# Mutating a minibinder against an anti-sigma factor

The target is an anti-sigma factor from Nitriliruptoria, possibly a single domain of it.

Target sequence: MAFDTVSLTVPATAGHLAILRTTVGGFAARDQFTLDQVDDLRMAVEEAAVQLLRHSRGDRLNMDIQTTDLGVEVRLLTQVDGDDPIIDEGSFSWTILRALADDIHVESRAEQATITLEKHRLVIPGSAVERDSR

Starting binder: MSEEELERAARRAAAIAIAYLMMLYRPEQGRKILDALLSSGDPVDLEEVIEFLKRVKENAENQ

In silico complex, binder last:
């Protein structure tokens, strides 16, 4: 599979969450994801974007979407103040992200905050990949 | 049970009830979130849950 990358920038306002959600959904739907997995990722991306917007000091929110060996990775980024954490691991937002995404990475440094989500493809029965690498 | 412990339990119960309401719009995602809430002992911020449910409802009605 060729690795595709899509990048977009929207104003850092809630009015553009739908374009983020729609874009990531369209990207993931071209891969071997179920509709349920696409919905999981769409909802997780919107929640991550909401958390970034609550702390944003800049005009922009960036989203990078790319294929990986395991599935799809979405990286969301905005400008913030300082290095304070933008999401608490005991929060409801963290619970949403952990329930709907397979991997989560949150980083805050150099006046930027990044939330990276990854959703893994399901193994299709009869695939040469089979039950695991053994 | 201390007053703080009772308050935390009540907030968690309310958040779980709200996650059940989410299932009206997104049954599979709501079920996954409810399962995560039940496996966690952490209290939740009710305002955050309500804002999330508002977005879920709005998105479902505009889809």
């Amino acid at each position: 599979m060729a690795f595709d990358t899509v990048s977009l920038t929207v104003p850092a306002t809630a009015g553009h969450l739908a374009i983020l959600r729609t874009t990531v959904g369209g990207f993931a739907a071209r891969d071997q994801f179920t509709l349920d997995q696409v919905d999981d990722l769409r909802m997780a991306v919107e929640e991550a974007a909401v958390q970034l917007l609550r702390h944003s000091r800049g005009d922009r929110l960036n989203m990078d979407i790319q294929t990986t060996d395991l599935g799809v990775e979405v990286r969301l980024l905005t400008q913030v103040d300082g290095d304070d954490p933008i999401i608490d691991e005991g929060s409801f937002s963290w619970t949403i992200l952990r329930a709907l995404a397979d991997d989560i990475h949150v980083e805050s440094r150099a006046e930027q905050a990044t939330i990276t989500l990854e959703k893994h493809r399901l193994v299709i029965p009869g695939s040469a990949v089979e039950r695991d690498s053994r | 049970m201390s007053e703080e412990e009772l308050e935390r339990a009540a907030r968690r119960a309310a958040a779980i009830a709200i996650a059940y309401l989410m299932m009206l719009y997104r049954p599979e995602q709501g079920r996954k979130i409810l399962d995560a809430l039940l496996s966690s002992g952490d209290p939740v911020d009710l305002e955050e849950v309500i804002e999330f449910l508002k977005r879920v409802k709005e998105n479902a009605e505009n889809q």

All structures and effects described here are computed predictions, and none has been verified by measurement.

## 1. E48D+R55K

Binder Glu48 touches target Phe92 and hydrogen-bonds to Ser93, while binder Arg55 pairs with target Glu47 and touches Val50. The prediction for E48D+R55K lists its effect on binding as strongly unfavorable. Asp48 gains a salt bridge to target Arg54, but Lys55 only grazes the surface. The shorter side chains probably cannot reach their old partners.

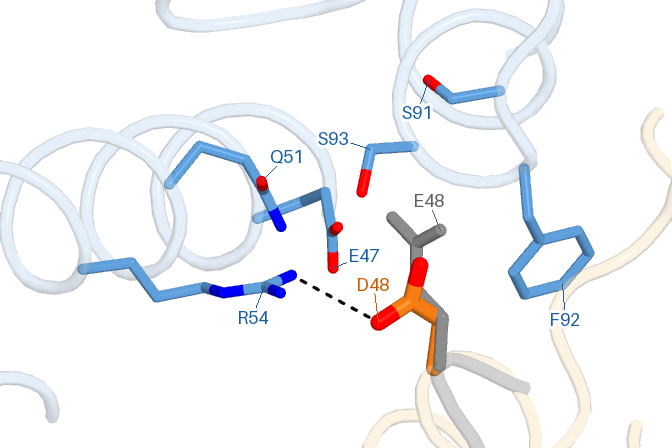
E48D near target Arg54, Phe92 and Ser93, with the old side chain gray, the new one orange and target residues blue. These views use one predicted model apiece and draw its polar contacts as dashes; only those that persist from model to model count as bonds in the text.

## 2. K32M

Binder Lys32, on helix 2, forms salt bridges with target Asp36 and Asp40 and touches Leu100. K32M vs. the parent sequence: much weaker predicted binding. The mutant finds no reliable binding position. Methionine is similar in size but neutral, so the positive charge is probably what this acidic patch needs.

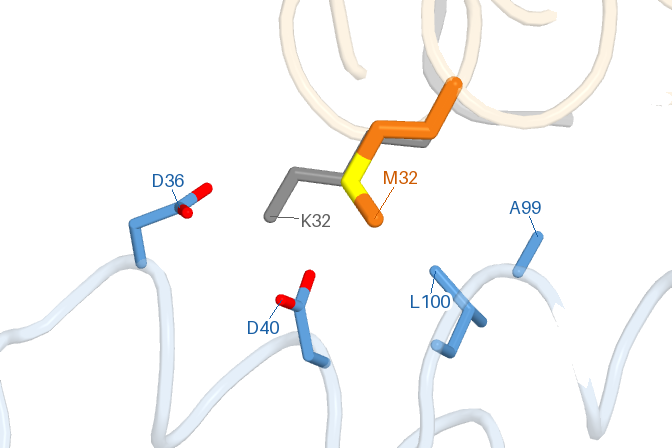
K32M overlaid on the parent's pose, near target Asp36, Asp40 and Leu100.

## 3. E48T+R55E

On binder helix 3, Glu48 meets target Phe92 and Ser93, and Arg55 pairs with target Glu47. Consider E48T+R55E, which is predicted to worsen binding sharply. The binder's placement becomes uncertain. Glu55 may repel target Glu47, although Thr48 could share the blame.

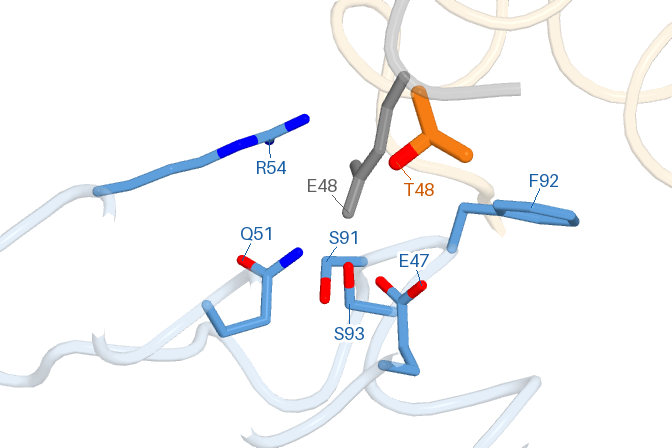
E48T near target Glu47, Phe92 and Ser93.

## 4. E28R+K32H

Binder Glu28 lies against the similarly charged target Asp36, while binder Lys32 pairs with target Asp36 and Asp40. The computed effect of E28R+K32H on binding is unfavorable. Arg28 takes over the salt bridges, His32 merely brushes target Ala99, and binder Gln29 loses some packing. Moving the positive charge along the helix apparently does not replace Lys32.

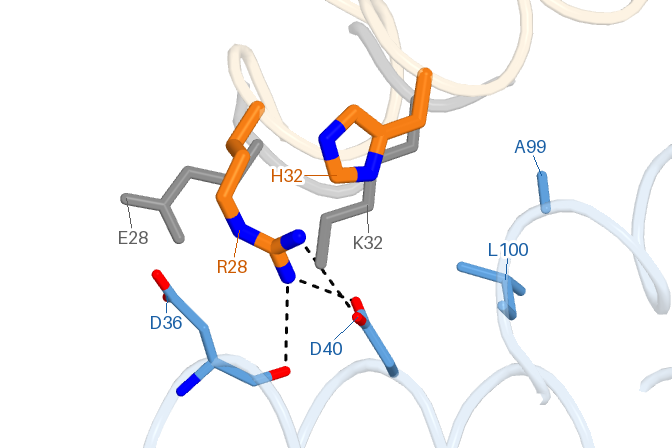
E28R+K32H near target Asp36, Asp40 and Ala99.

## 5. I33Y+V49I

Binder Ile33 and Val49 rest against target Phe92, and Ile33 also meets target Ile96. I33Y+V49I vs. the parent sequence: far weaker modelled binding. No dependable arrangement emerges, perhaps because the larger side chains overfill this hydrophobic contact.

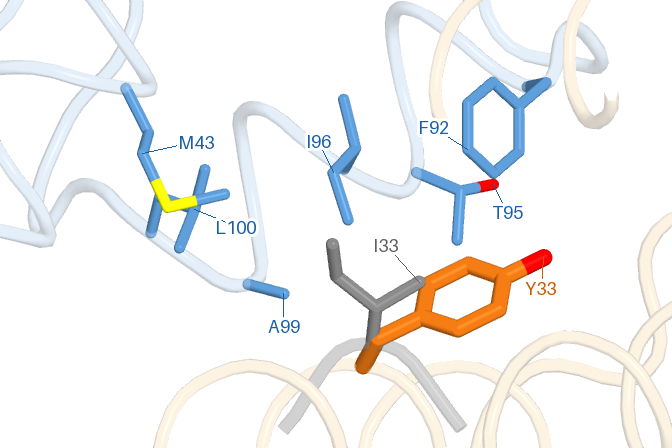
I33Y near target Phe92, Ile96 and Leu100.

## 6. N59R

Binder Asn59, late in helix 3, hydrogen-bonds to target Glu46. Consider N59R, which is expected to worsen binding. Arg59 forms a salt bridge with that glutamate but also presses against target Arg21. Repulsion between the arginines may outweigh the new pairing.

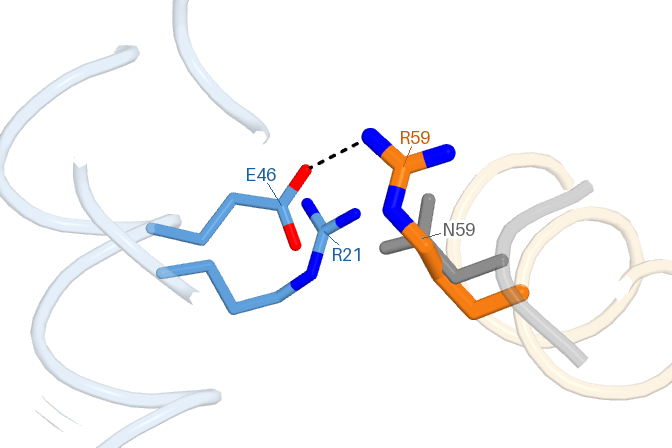
N59R near target Arg21 and Glu46.

## 7. A19I

Binder Ala19, on helix 1, has no lasting target contact. The prediction for A19I lists its effect on binding as favorable. Ile19 reaches target Phe92 and binder Ile33 gains target Leu100, although binder Leu37 loses its packing against target Phe92 and Thr95. The larger nonpolar side chain probably fills space beside the aromatic ring. This mutant becomes the parent sequence.

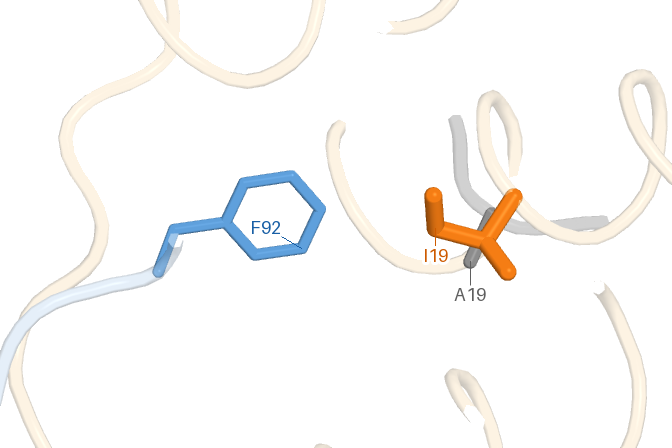
A19I beside target Phe92.

## 8. Q29V+R55I

Binder Gln29 hydrogen-bonds to target Asp36 and Asp40, and binder Arg55 pairs with target Glu47. Q29V+R55I vs. the parent sequence: weaker predicted binding. Val29 touches target Ala99, Ile55 lies against target Met43, Glu46 and Glu47, and binder Ile19 and Met22 lose their contacts. Nonpolar side chains cannot hydrogen-bond to the acidic groups, which likely lets the binder shift.

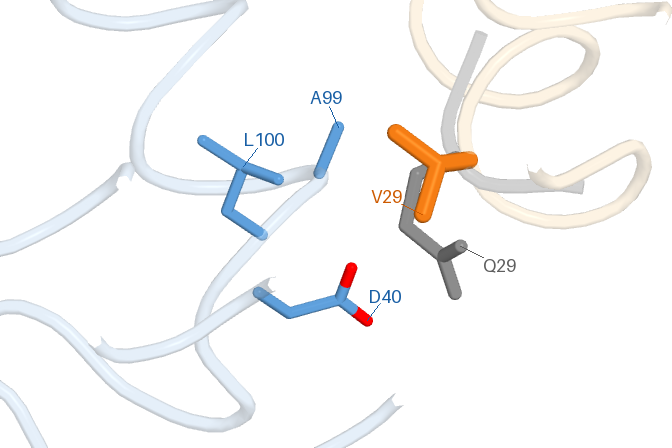
Q29V near target Asp40, Ala99 and Leu100, with the parent overlaid on the new pose.

## 9. F52W

Binder Phe52, on helix 3, sits against target Met43, Phe92 and Ile96. Consider F52W, which is predicted to leave binding about the same. Trp52 keeps target Phe92 and Ile96 but loses Met43, so the larger ring seems tolerated without adding anything. Phe52 stays.

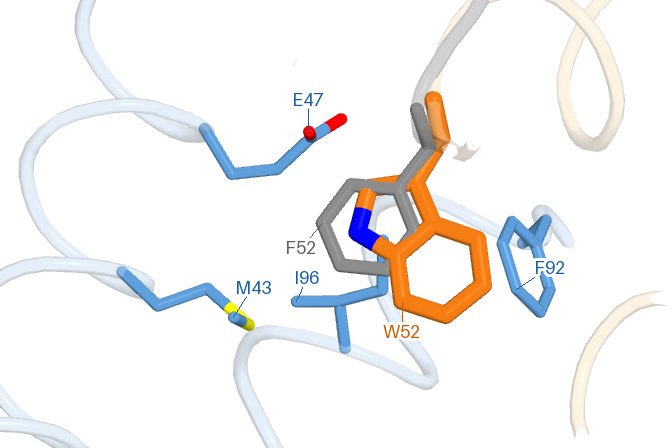
F52W near target Met43, Phe92 and Ile96.

## 10. E28K+K32T+V49Y

Binder Glu28 touches target Asp36, Lys32 pairs with target Asp36 and Asp40, and Val49 meets target Phe92. The modelled effect of E28K+K32T+V49Y on binding is strongly unfavorable. Lys28 hardly reaches target Asp36, and Thr32 rests on target Ala99. Tyr49 keeps target Phe92, but binder Ile19 loses it. Removing the Lys32 salt bridges is a plausible cause, and crowding by tyrosine may contribute.

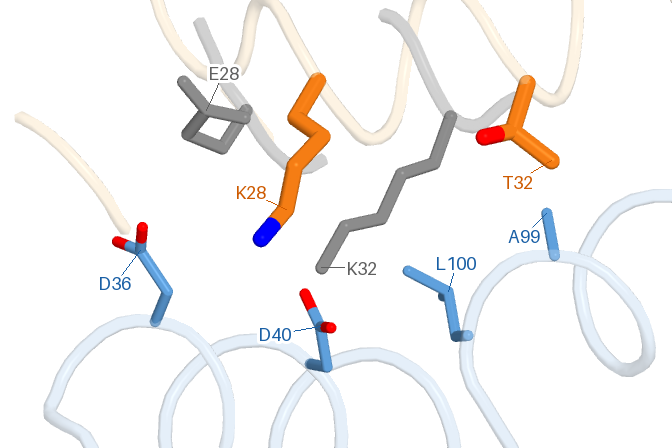
E28K+K32T near target Asp36, Asp40 and Ala99.

## 11. K32T+L37A+F52R

Binder Lys32 holds the target's aspartates, Leu37 skims target Thr95, and Phe52 covers target Met43, Phe92 and Ile96. K32T+L37A+F52R vs. the parent sequence: much weaker computed binding. The mutant cannot be placed with confidence. It probably suffers from both losing salt bridges and bringing a charge onto a hydrophobic patch.

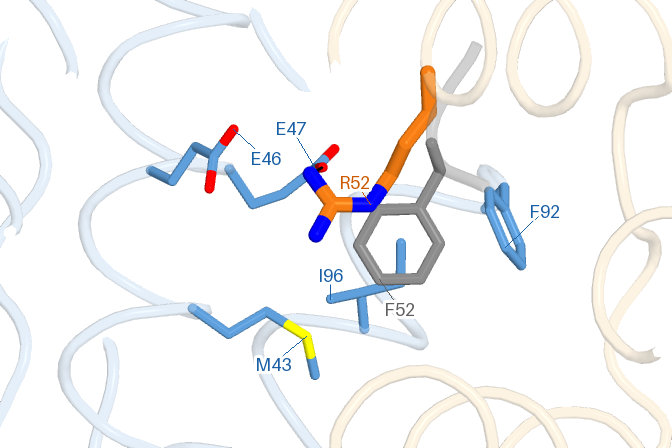
F52R near target Met43, Phe92 and Ile96.

## 12. R26Y+A36G

Binder Arg26, in a loop, touches target Met43, while binder Ala36 grazes target Thr95 and Ala99. Consider R26Y+A36G, which is predicted to improve binding. Tyr26 keeps target Met43, Gly36 still skims target Thr95, and binder Glu48 gains a hydrogen bond to target Gln51. An aromatic ring may suit methionine better, or glycine may let helix 2 settle. Both mutations carry forward.

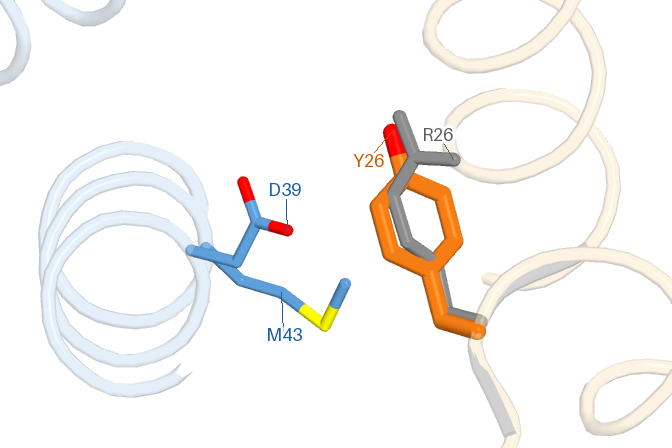
R26Y near target Asp39 and Met43.

## 13. L21Q+E48Y+I50K

Binder Leu21 and Ile50 make no stable target contact, while Glu48 meets target Gln51, Phe92 and Ser93. The prediction for L21Q+E48Y+I50K lists its effect on binding as strongly unfavorable. Gln21 and Tyr48 have no steady partner on the target, and Lys50 pairs with target Asp40, suggesting a different binding orientation. Polar replacements at 21 and 50 may disturb the binder's own packing.

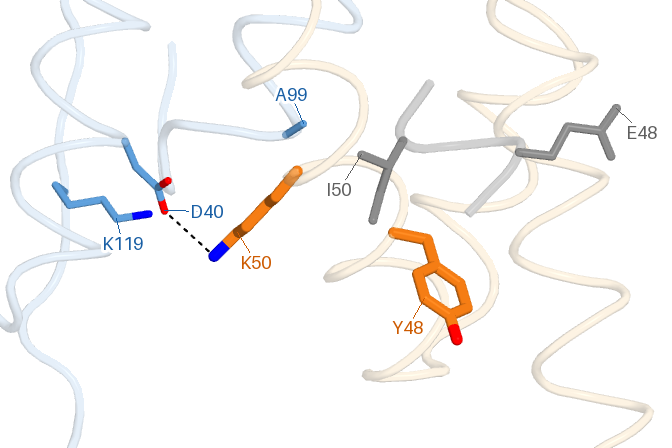
E48Y+I50K with target Asp40, Ala99 and Lys119, the parent overlaid on the new pose.

## 14. D42H+E48Y+L53F

Binder Asp42 touches target Gly90, and binder Leu53 has no regular contact. Binder Glu48 hydrogen-bonds to target Gln51 and Ser93 but lies near the negative Glu47. D42H+E48Y+L53F vs. the parent sequence: stronger predicted binding. Tyr48 hydrogen-bonds to target Glu47 and Gln51 and lies against Val50, Arg54 and Phe92. His42 keeps the glycine contact, and Phe53 stays off the target.

Trading charge repulsion for a broad aromatic contact is the likely gain, though no mutant isolates it. E48Y also appears in mutant 13, so its value seems to depend on the accompanying changes. All three mutations join the parent sequence.

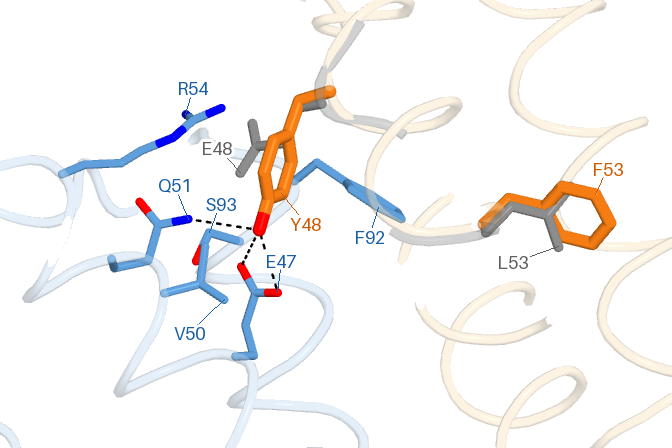
E48Y+L53F with target Glu47, Val50, Gln51, Arg54 and Phe92.

## 15. L6K

Binder Leu6, early in helix 1, does not engage the target. Consider L6K, which is expected to leave binding essentially alone. Lys6 makes no lasting contact either, which probably explains the result. The mutation is not kept.

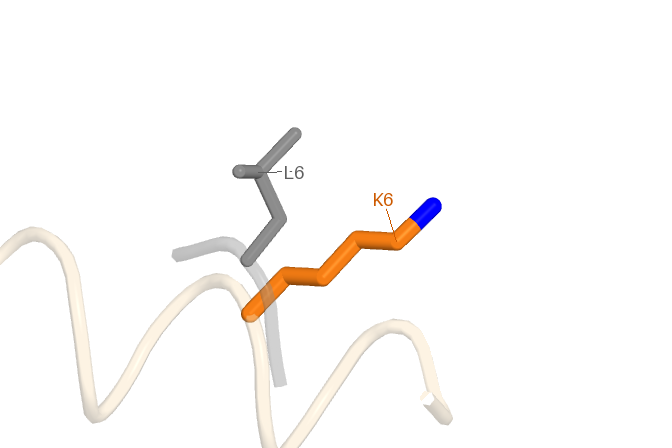
L6K, with no target residue close enough to draw.

## 16. E61R

Binder Glu61, near the end of helix 3, has no consistent target partner. The computed effect of E61R on binding is roughly null. Arg61 also finds none, so the charge reversal seems too remote to matter. Glu61 stays.

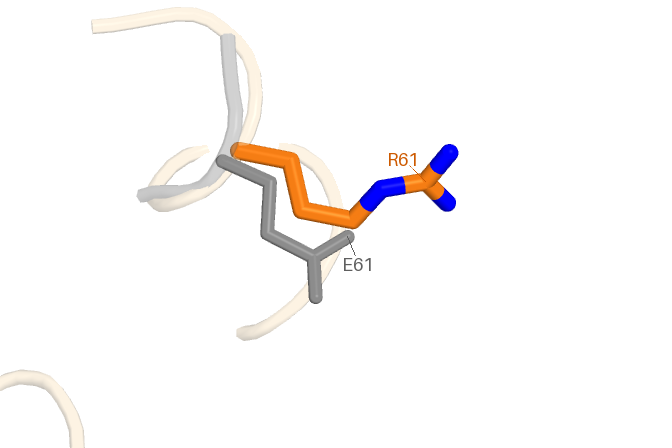
E61R, with no target residue within drawing range.

## 17. R12K+S40D+K54E

Binder Arg12, Ser40 and Lys54 all lack stable target contacts. R12K+S40D+K54E vs. the parent sequence: about equivalent in predicted binding. Asp40, in a binder loop, adds a hydrogen bond to target Thr95, while the others remain unengaged. That bond may simply replace one to water. The parent sequence is unchanged.

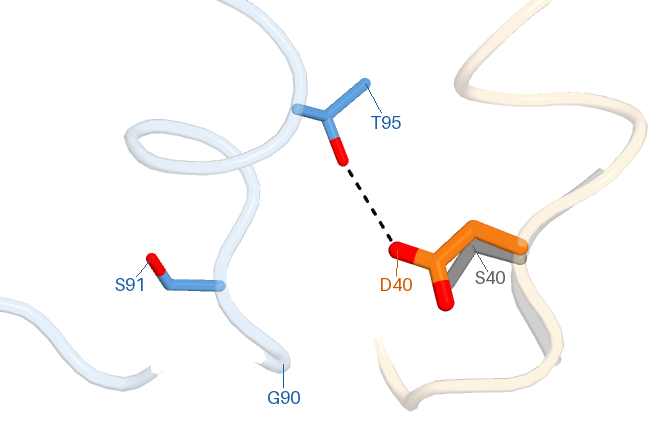
S40D near target Gly90, Ser91 and Thr95.

## 18. L6K+I33V+S39A

Binder Ile33 touches target Phe92, Ile96 and Leu100, whereas binder Leu6 and Ser39 have no steady partners. Consider L6K+I33V+S39A, which leaves modelled binding much as it is. Val33 preserves the same contacts, and Lys6 and Ala39 add none. A slightly smaller branched side chain appears sufficient at 33. None of these is kept.

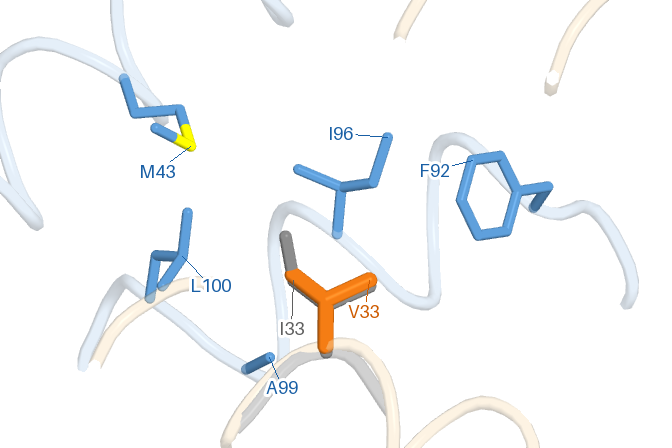
I33V near target Phe92, Ile96 and Leu100.

## 19. M22F+H42L

Binder Met22 rests on target Met43, and binder His42 on target Gly90. The prediction for M22F+H42L lists its effect on binding as unfavorable. Both replacements keep their partners. Binder Tyr48 loses target Arg54, while binder Arg55 gains a salt bridge to target Glu46. These contacts do not clearly explain the decline, and the parent sequence stands.

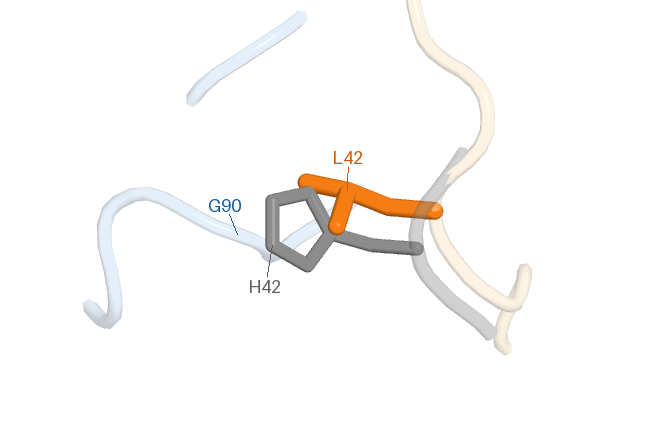
H42L beside target Gly90.

## The resulting design

The best design is mutant 14, which carries A19I+R26Y+A36G+D42H+E48Y+L53F. It is predicted to bind far better than the starting binder, with a confidently modelled interface.

Final binder: MSEEELERAARRAAAIAIIYLMMLYYPEQGRKILDGLLSSGHPVDLEYVIEFFKRVKENAENQ

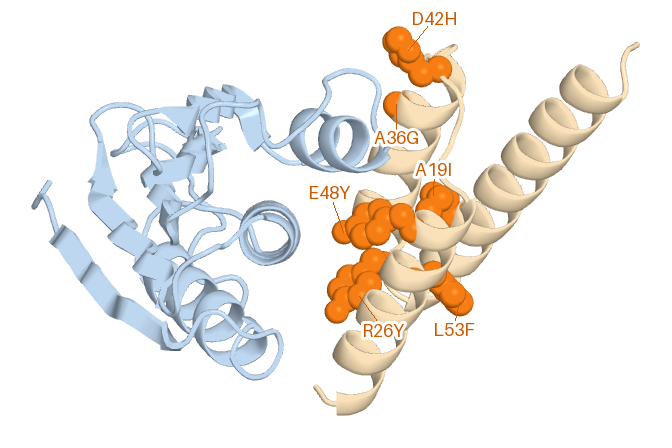
The final complex, with the target pale blue, the binder pale orange and side chains that differ from the start as orange spheres.

## What this target wants from a binder

The predictions favor nonpolar cover over target Met43, Phe92, Ile96 and Leu100, supplied by binder Ile19, Met22, Tyr26, Ile33, Val49 and Phe52. Isoleucine at 19 is the only gain shown in isolation. Valine at 33 and tryptophan at 52 are tolerated.

Around that patch, they favor polar partners for the target's acids. Binder Gln29 and especially the positive Lys32 serve target Asp36 and Asp40. On helix 3, Tyr48 offers a ring and hydrogen bonds to target Glu47 and Gln51, Arg55 pairs with target Glu47, and neutral Asn59 bridges target Arg21 and Glu46.

The predictions disfavor removing Lys32 or placing arginine beside target Arg21. Combined mutants also argue, less directly, against replacing binder Gln29 or Arg55, shortening residue 48, enlarging 33 and 49, or putting a charge at 50 or 52.